The binder, a nanobody, covers a largely nonpolar patch of ferrous iron transport protein A, where strands meet neighbouring loops and helices. Everything said here about binding, structures and outcomes alike, is computed rather than measured.

Target sequence: MHRRPPPALIDHVHGDKLIALDRVPPGQSVQIARLVGCPEHVRRLEEMGLRPGVVVHVVRHGRPCIVRSGSSRLCFRCSDLLGVLVHNCPVANE

Starting nanobody: QVQLVESGGGLVQAGGSLRLSCAASGRTLSNYLVGWFRQAPGKERESVAAIVVPSSFTHYADSVKGRFTISRDNSKNTVYLQMNSLKPEDTAVYYCAAGGGAYWDSESDYDYWGQGTQVTVSS

Here is the predicted structure of the unmutated complex.
């Protein structure tokens, strides 16, 4: 079984709330927890490097929303990131 | 465990409106994808709408876009489906579901399911 385990039983229930990437203050780095959306959109985000486990740095929100993944700078419409859920625990800036 | 209970179904004339409710107990829906599915007699169950609760982002089947609106009330741990401009083709049992999966329109991405509520739209 290649799918990540479903979070059905207990995975998200220990008080660890997820937040949308668009709620992360600029200047913070966060780890992606889940991508949720239609299959085509999820696949496109993954092809751009937004996958569960990846750390992204939020440069700014707006038009466009800008994040950094490693050395790559990625631009999105705000709506493109509404299904990108992150752990609500900032990681150290790189 | 999450228990989901749907309510608000019934009989309505074409062009009318209904609001379905999906009340959750056991756990808050705060990290879930919550969706509505429907099954008409003799047909496979199909996705209708979903909300990504952490972000409030919504998804809709093309057949209901512009007519149906999904929303949430976190204080009541409840998700709603406002159904306007109803058509006889919307007649089905409507199910609420919640899950931790990725794909809004895939039943296997939902872990908890309600018992369903009947919606009947007459001509």
């Amino acid at each position: 079984m290649h799918r990540r385990p479903p979070p059905a039983l207990i995975d998200h229930v220990h008080g660890d709330k997820l937040i949308a990437l668009d709620r992360v203050p600029p200047g913070q780095s966060v780890q992606i927890a889940r991508l949720v959306g239609c299959p085509e959109h999820v696949r496109r985000l993954e092809e751009m490097g937004l996958r569960p486990g990846v750390v992204v740095h939020v440069v700014r929100h707006g038009r466009p929303c800008i994040v950094r993944s490693g050395s790559s700078r990625l631009c999105f419409r705000c709506s493109d990131l509404l299904g990108v859920l992150v752990h609500n625990c900032p990681v150290a800036n790189e | 465990q999450v228990q989901l209970v749907e309510s608000g179904g019934g009989l309505v004339q074409a062009g009318g409106s209904l609001r379905l409710s999906c009340a959750a107990s056991g756990r808050t829906l705060s990290n879930y994808l919550v969706g509505w599915f429907r099954q008409a007699p003799g047909k496979e169950r199909e996705s209708v709408a979903a909300i990504v609760v952490p972000s409030s982002f919504t998804h809709y089947a093309d057949s209901v876009k512009g007519r149906f609106t999904i929303s949430r009330d976190n204080s009541k741990n409840t998700v709603y489906l406002q159904m306007n401009s109803l058509k006889p083709e919307d007649t089905a049992v409507y199910y609420c579901a919640a899950g931790g999966g990725a794909y809004w329109d895939s039943e296997s991405d939902y872990d908890y399911w309600g018992q369903g509520t009947q919606v009947t739209v007459s001509s």

Residues are numbered sequentially along each chain, not by an antibody scheme. The binder's CDR1 loop lies against target D16 to L18, R34 and V36. CDR2 covers target V36, G37, L82 and L85, while CDR3 runs from target R34 past G37 and C38 to the helix bearing P39 and V42. Each round alters the running best, initially the starting nanobody.

Round 1 changes N to Q at position 31 in CDR1. Binder N31 hydrogen-bonds to the backbone of target D16 and L18, rests against K17 and L18, and bonds to R34 through its own backbone. Is this substitution likely to strengthen binding?

Result: No, it probably weakens it greatly, and N31 stays. The variant cannot be placed reliably on the target. Glutamine offers the same amide on a longer stem, which probably overshoots the backbone groups that asparagine reaches.

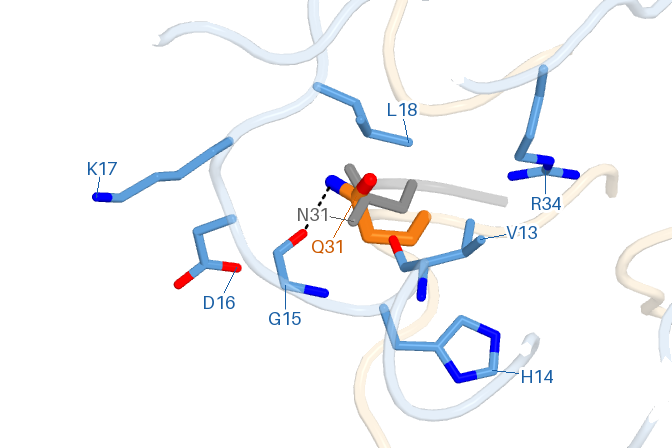
N to Q at position 31 near target D16, K17, L18 and R34, with the old side chain grey, the new one orange and target residues blue. These views use one predicted model apiece and draw its polar contacts as dashes; the discussion ignores those that don't recur across predictions.

Round 2 changes F to L at position 57 in CDR2, where the ring leans on target L82. Does this leave predicted binding unchanged?

Result: No, predicted binding goes up, and L57 joins the running best. Leucine touches the same target residue, so the contacts alone do not explain the gain. A smaller aliphatic group may simply fit better beside L82.

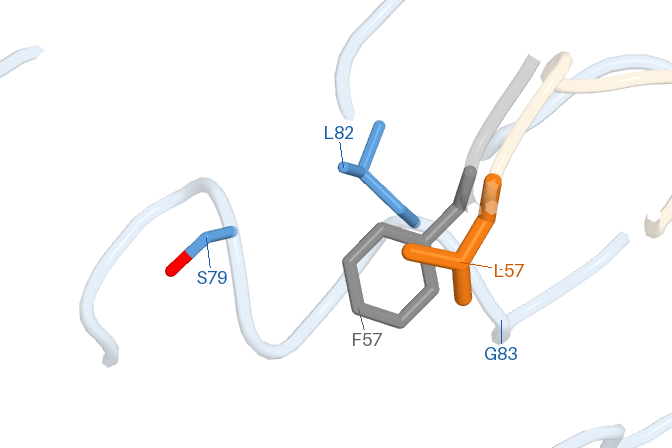
F to L at position 57, beside target S79, L82 and G83.

Round 3 changes Y to W at position 103 in CDR3. The tyrosine lies against target P39 and V42. What do you predict for complex formation?

Result: Complex formation is predicted to be strongly disfavoured, so Y103 stays. No trustworthy bound arrangement emerges. The larger indole may not fit against the target helix, and it also lacks the tyrosine hydroxyl.

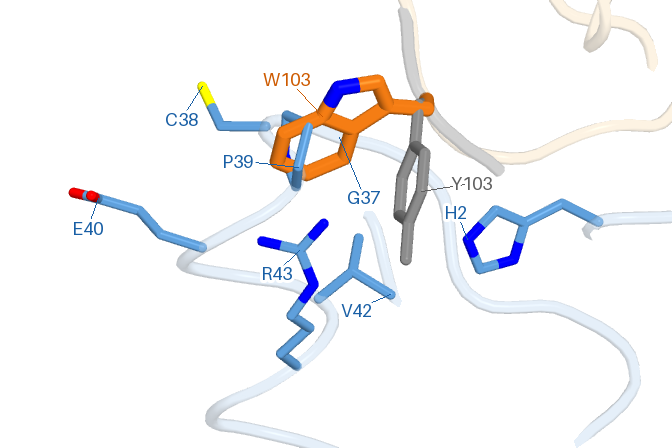
Y to W at position 103, laid onto the earlier design's pose near target P39, V42 and R43.

Round 4 changes S to G at position 56 in CDR2 and G to E at position 100 in CDR3. Binder S56 has no lasting contact with the target, while the G100 backbone hydrogen-bonds to target R34. How might the pair affect recognition of the target?

Result: Recognition is predicted to improve, and both substitutions are carried forward. Binder E100 keeps the backbone bond and lays its side chain against target R34, while G56 stays uninvolved. The added contact may help, as may glycine's freedom in the CDR2 turn, but this round cannot separate them.

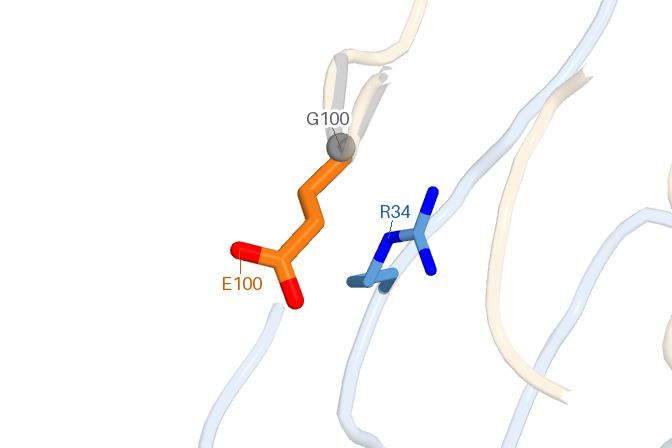
G to E at position 100, beside target R34.

Round 5 changes L to R at position 33 in CDR1, where the leucine rests on target V36. Is this likely to strengthen binding?

Result: No, it probably weakens it severely, and L33 is kept. The binder finds no dependable position on the target. A long, charged side chain is presumably costly to bury against valine, which offers it no polar partner.

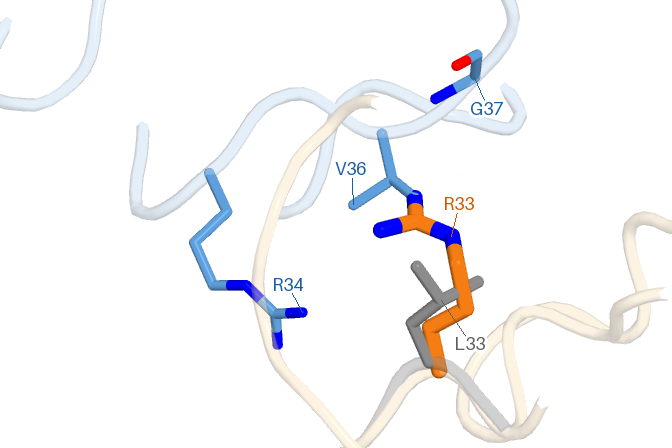
L to R at position 33, laid onto the earlier design's pose beside target R34, V36 and G37.

Round 6 changes L to W at position 57 and A to I at position 102 in CDR3. Binder L57 touches target L82, and A102 shares a backbone hydrogen bond with target G37. Do these substitutions leave predicted binding unchanged?

Result: No, predicted binding drops sharply, and neither is kept. Binder W57 reaches target H41, L82 and G83, and I102 adds contact with target V42 while retaining its bond. However, the binder shifts, and its W104 loses both a backbone bond to target G37 and contact with C38. Extra bulk at either site may push CDR3 out of register.

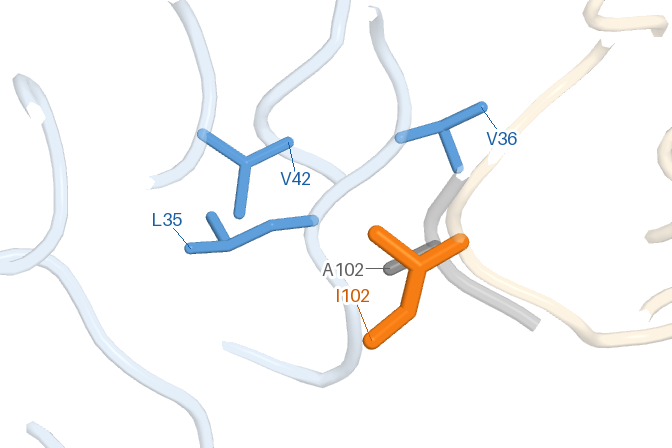
A to I at position 102, near target L35, V36 and V42.

Round 7 changes S to F at position 55 in CDR2. The serine nestles against target L82 and hydrogen-bonds to its backbone. What outcome do you predict for complex formation?

Result: Complex formation is predicted to be heavily disfavoured, and S55 remains. The modelled complex is too uncertain to show contacts. Phenylalanine cannot supply the hydroxyl's hydrogen bond and is probably too large to sit so near the target backbone.

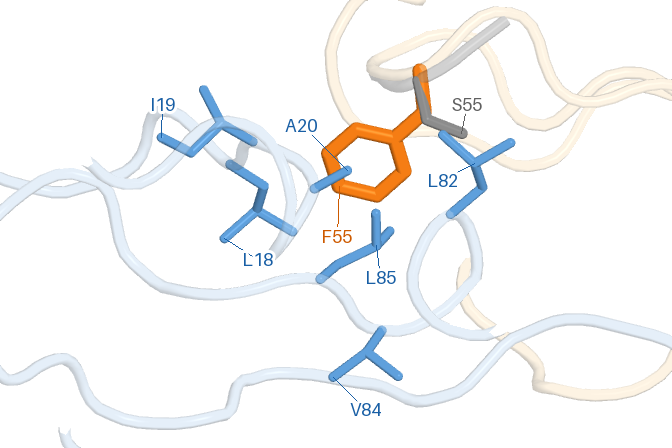
S to F at position 55, laid onto the earlier design's pose near target L18, L82 and L85.

Round 8 changes L to M at position 57, where the leucine meets target L82. Can you work out the effect on how well the binder recognises the target?

Result: Predicted recognition looks essentially the same, so the running best keeps L57. Methionine touches target L82 and also G83. Its flexible, nonpolar chain seems an adequate stand-in for leucine, with no evident benefit from the added contact.

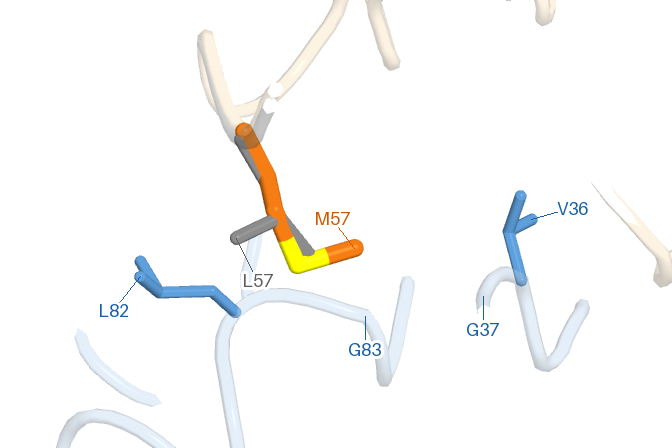
L to M at position 57, among target V36, G37, L82 and G83.

Round 9 changes E to V at position 100. The glutamate lies along target R34 and bonds to it through the binder backbone. Is valine likely to strengthen binding?

Result: No, it is probably neutral, and E100 stays. Valine preserves both interactions with target R34 and touches target P5, while binder G99 gains a backbone bond to R34. A negative charge therefore appears dispensable here, although the new contacts could be compensating for its loss.

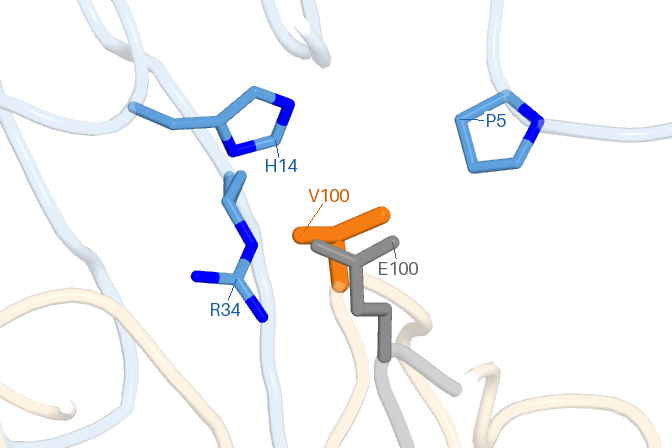
E to V at position 100, near target P5, H14 and R34.

Round 10 changes Y to I at position 103, replacing the ring that covers target P39 and V42. Does this leave predicted binding unchanged?

Result: No, predicted binding goes down, and Y103 is retained. Isoleucine still meets target P39 and V42, but a short, branched group probably covers them less well. Flat aromatic rings often stack favourably on proline.

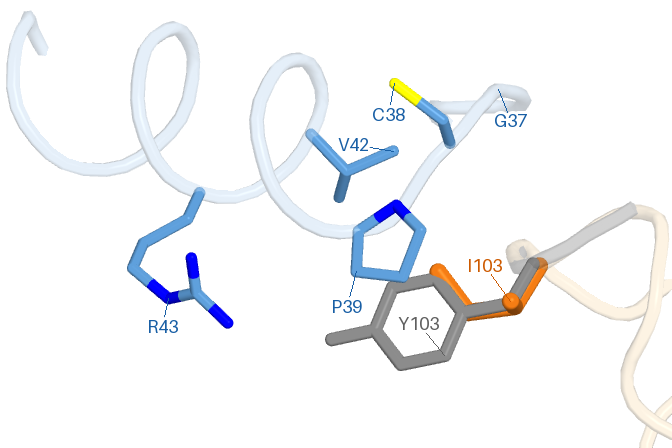
Y to I at position 103, beside target P39, V42 and R43.

Round 11 changes Y to L at position 103, again starting from tyrosine against target P39 and V42. What is your prediction for complex formation?

Result: Complex formation is predicted to be strongly disfavoured, and the running best stands. Leucine reaches the same target residues, so the contacts do not explain why it fares worse than isoleucine. Taken with the tryptophan variant, this suggests that the site prefers tyrosine's particular shape and chemistry to hydrophobic bulk in general.

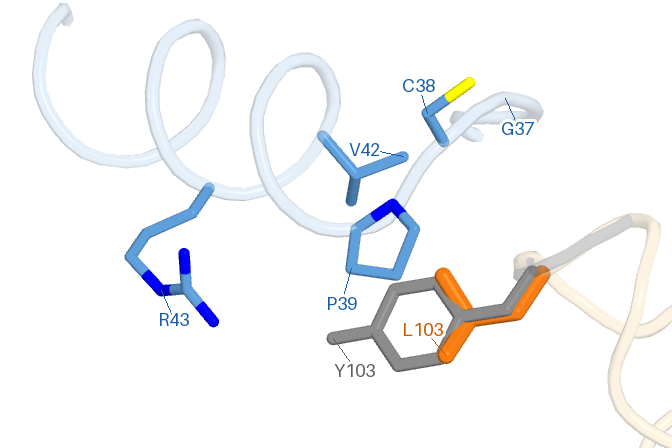
Y to L at position 103, beside target C38, P39 and V42.

Round 12 changes H to L at position 59 in CDR2, where the histidine sits over target G37. How do you think recognition of the target responds?

Result: Recognition is predicted to improve, and L59 enters the running best. Leucine spans target G37 and C38. Elsewhere, binder W104 settles against target G37, and binder N31 regains contact with target K17. A nonpolar side chain probably suits this loop better than histidine does, allowing a closer fit around it.

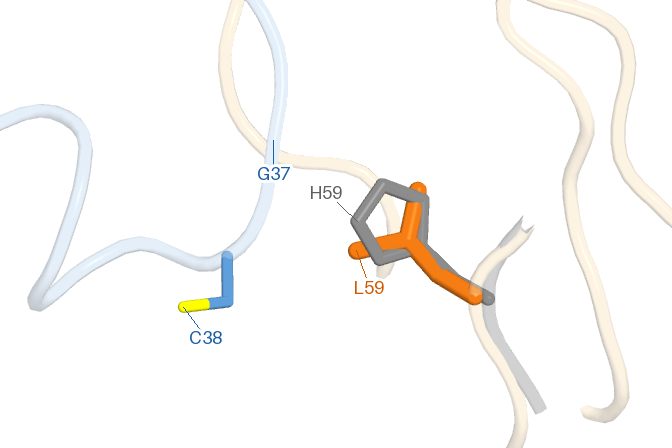
H to L at position 59, beside target G37 and C38.

Round 13 changes G to Y at position 99 in CDR3. The glycine only grazes target R34. Is tyrosine likely to strengthen binding?

Result: No, it probably weakens it greatly, and G99 stays. No convincing placement is found for the variant. Despite its slight contact, glycine may provide room or a backbone shape that CDR3 needs.

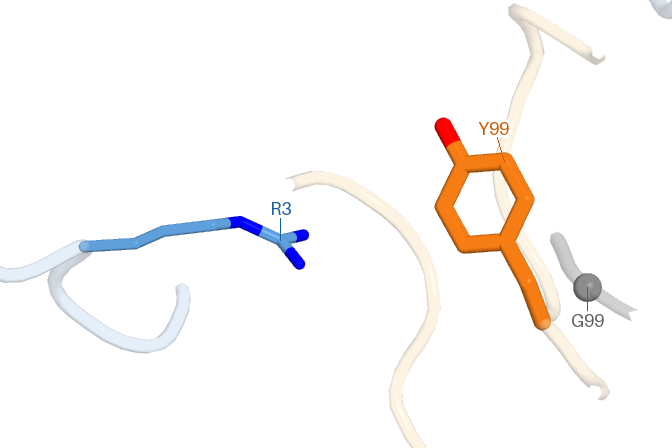
G to Y at position 99, shown with target R3.

Round 14 changes L to D at position 33, the binder residue lying on target V36. Does this leave predicted binding unchanged?

Result: No, predicted binding falls steeply, and L33 remains. The variant yields no reliable complex. Both a positive and a negative residue fare badly here, which suggests that target V36 needs a nonpolar partner.

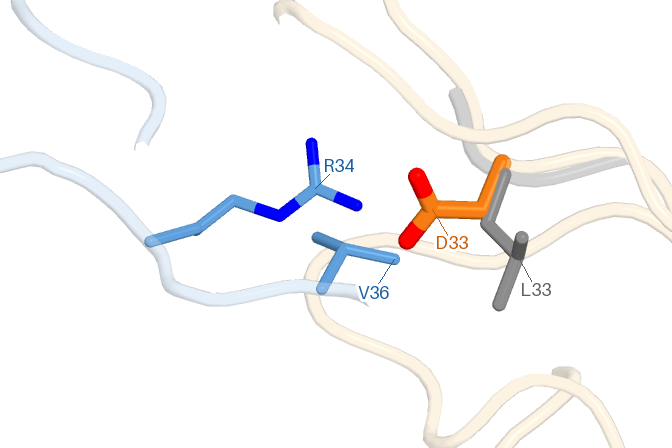
L to D at position 33, laid onto the earlier design's pose beside target R34 and V36.

Round 15 changes L to I at position 57, exchanging the leucine against target L82 for its isomer. What do you expect for complex formation?

Result: Complex formation is predicted to be strongly disfavoured, so L57 stays. Isoleucine still touches target L82, but binder S55, L59 and W104 lose their packing against target L82, C38 and G37, respectively. Branching next to the backbone, absent from leucine and methionine, may disturb the neighbouring residues.

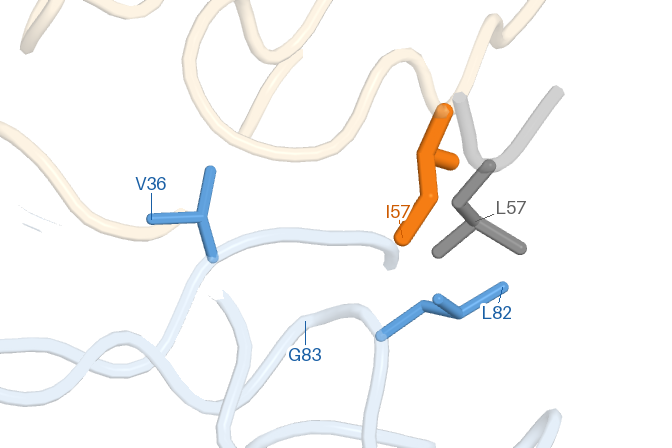
L to I at position 57, near target V36, L82 and G83.

Round 16 changes R to D at position 27 in CDR1, where the arginine makes no persistent contact with the target. What might this charge reversal do to recognition?

Result: Predicted recognition is about the same, and R27 is kept. Aspartate does not engage the target either, so this position probably lies too far outside the interface for its charge to matter.

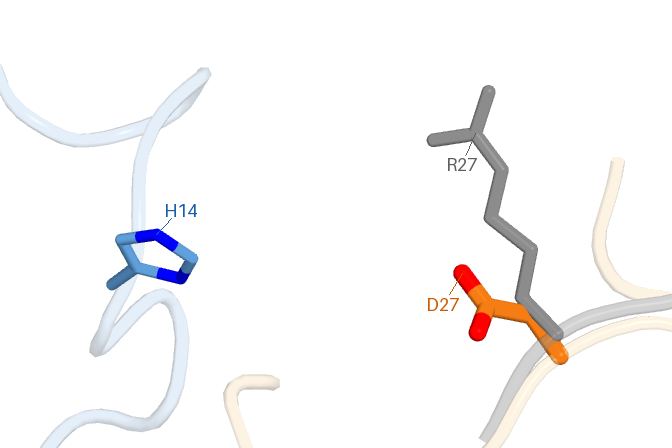
R to D at position 27, shown with target H14.

Round 17 changes L to F at position 57 and E to D at position 100. Binder L57 rests on target L82, while E100 lies against target R34 and makes a backbone bond to it. Is the pair likely to strengthen binding?

Result: No, it probably weakens it, and neither substitution is kept. Binder F57 touches target L82 and G83. Binder D100 keeps the backbone bond but trades packing against target R34 for V13, and binder G101 gains a backbone bond to R34. Meanwhile, binder S55 and L59 lose their packing against target L82 and C38, respectively. A cost from phenylalanine would agree with round 2, but the shorter acid may also contribute.

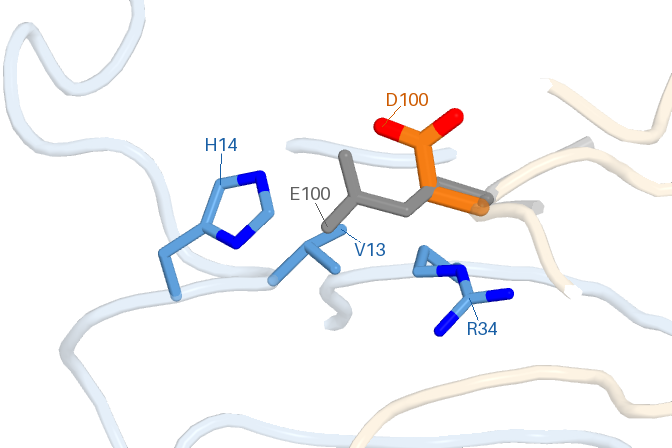
E to D at position 100, near target V13, H14 and R34.

The best design overall comes from round 12: QVQLVESGGGLVQAGGSLRLSCAASGRTLSNYLVGWFRQAPGKERESVAAIVVPSGLTLYADSVKGRFTISRDNSKNTVYLQMNSLKPEDTAVYYCAAGEGAYWDSESDYDYWGQGTQVTVSS

It carries S to G at position 56, F to L at position 57, H to L at position 59 and G to E at position 100. It is predicted to bind far better than the starting nanobody, and its interface is modelled with confidence.

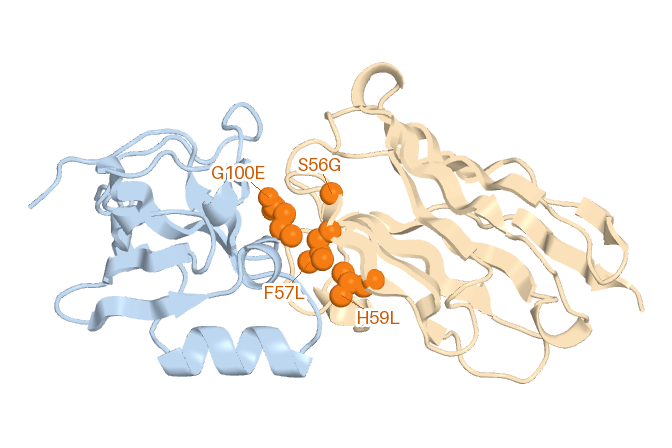
The whole final complex, with the target pale blue, the binder pale orange and the side chains that differ from the start as orange spheres.

Against this target, the predictions favour a binder that combines hydrogen bonds to the target backbone with closely fitted nonpolar contacts. Short polar side chains suit binder positions 31 and 55, with N31 reaching target D16 and L18, and S55 reaching target L82. The backbones of binder A102 and W104 pair with target G37. Around these bonds, binder L33, V52 and P54 cover the target's V36, L85 and L18 patch, L59 covers target G37 and C38, and tyrosine is the preferred residue tried at 103, against target P39 and V42. Binder position 57 does best with leucine or methionine, and position 100 accepts glutamate or valine against target R34.

The predictions argue against charge at binder position 33, a longer amide at 31, large rings at 55 or 99, isoleucine or phenylalanine at 57, added bulk at 57 and 102 together, and tryptophan, leucine or isoleucine at 103. They favour side chains that fit without disturbing their neighbours over those that merely touch more of the target.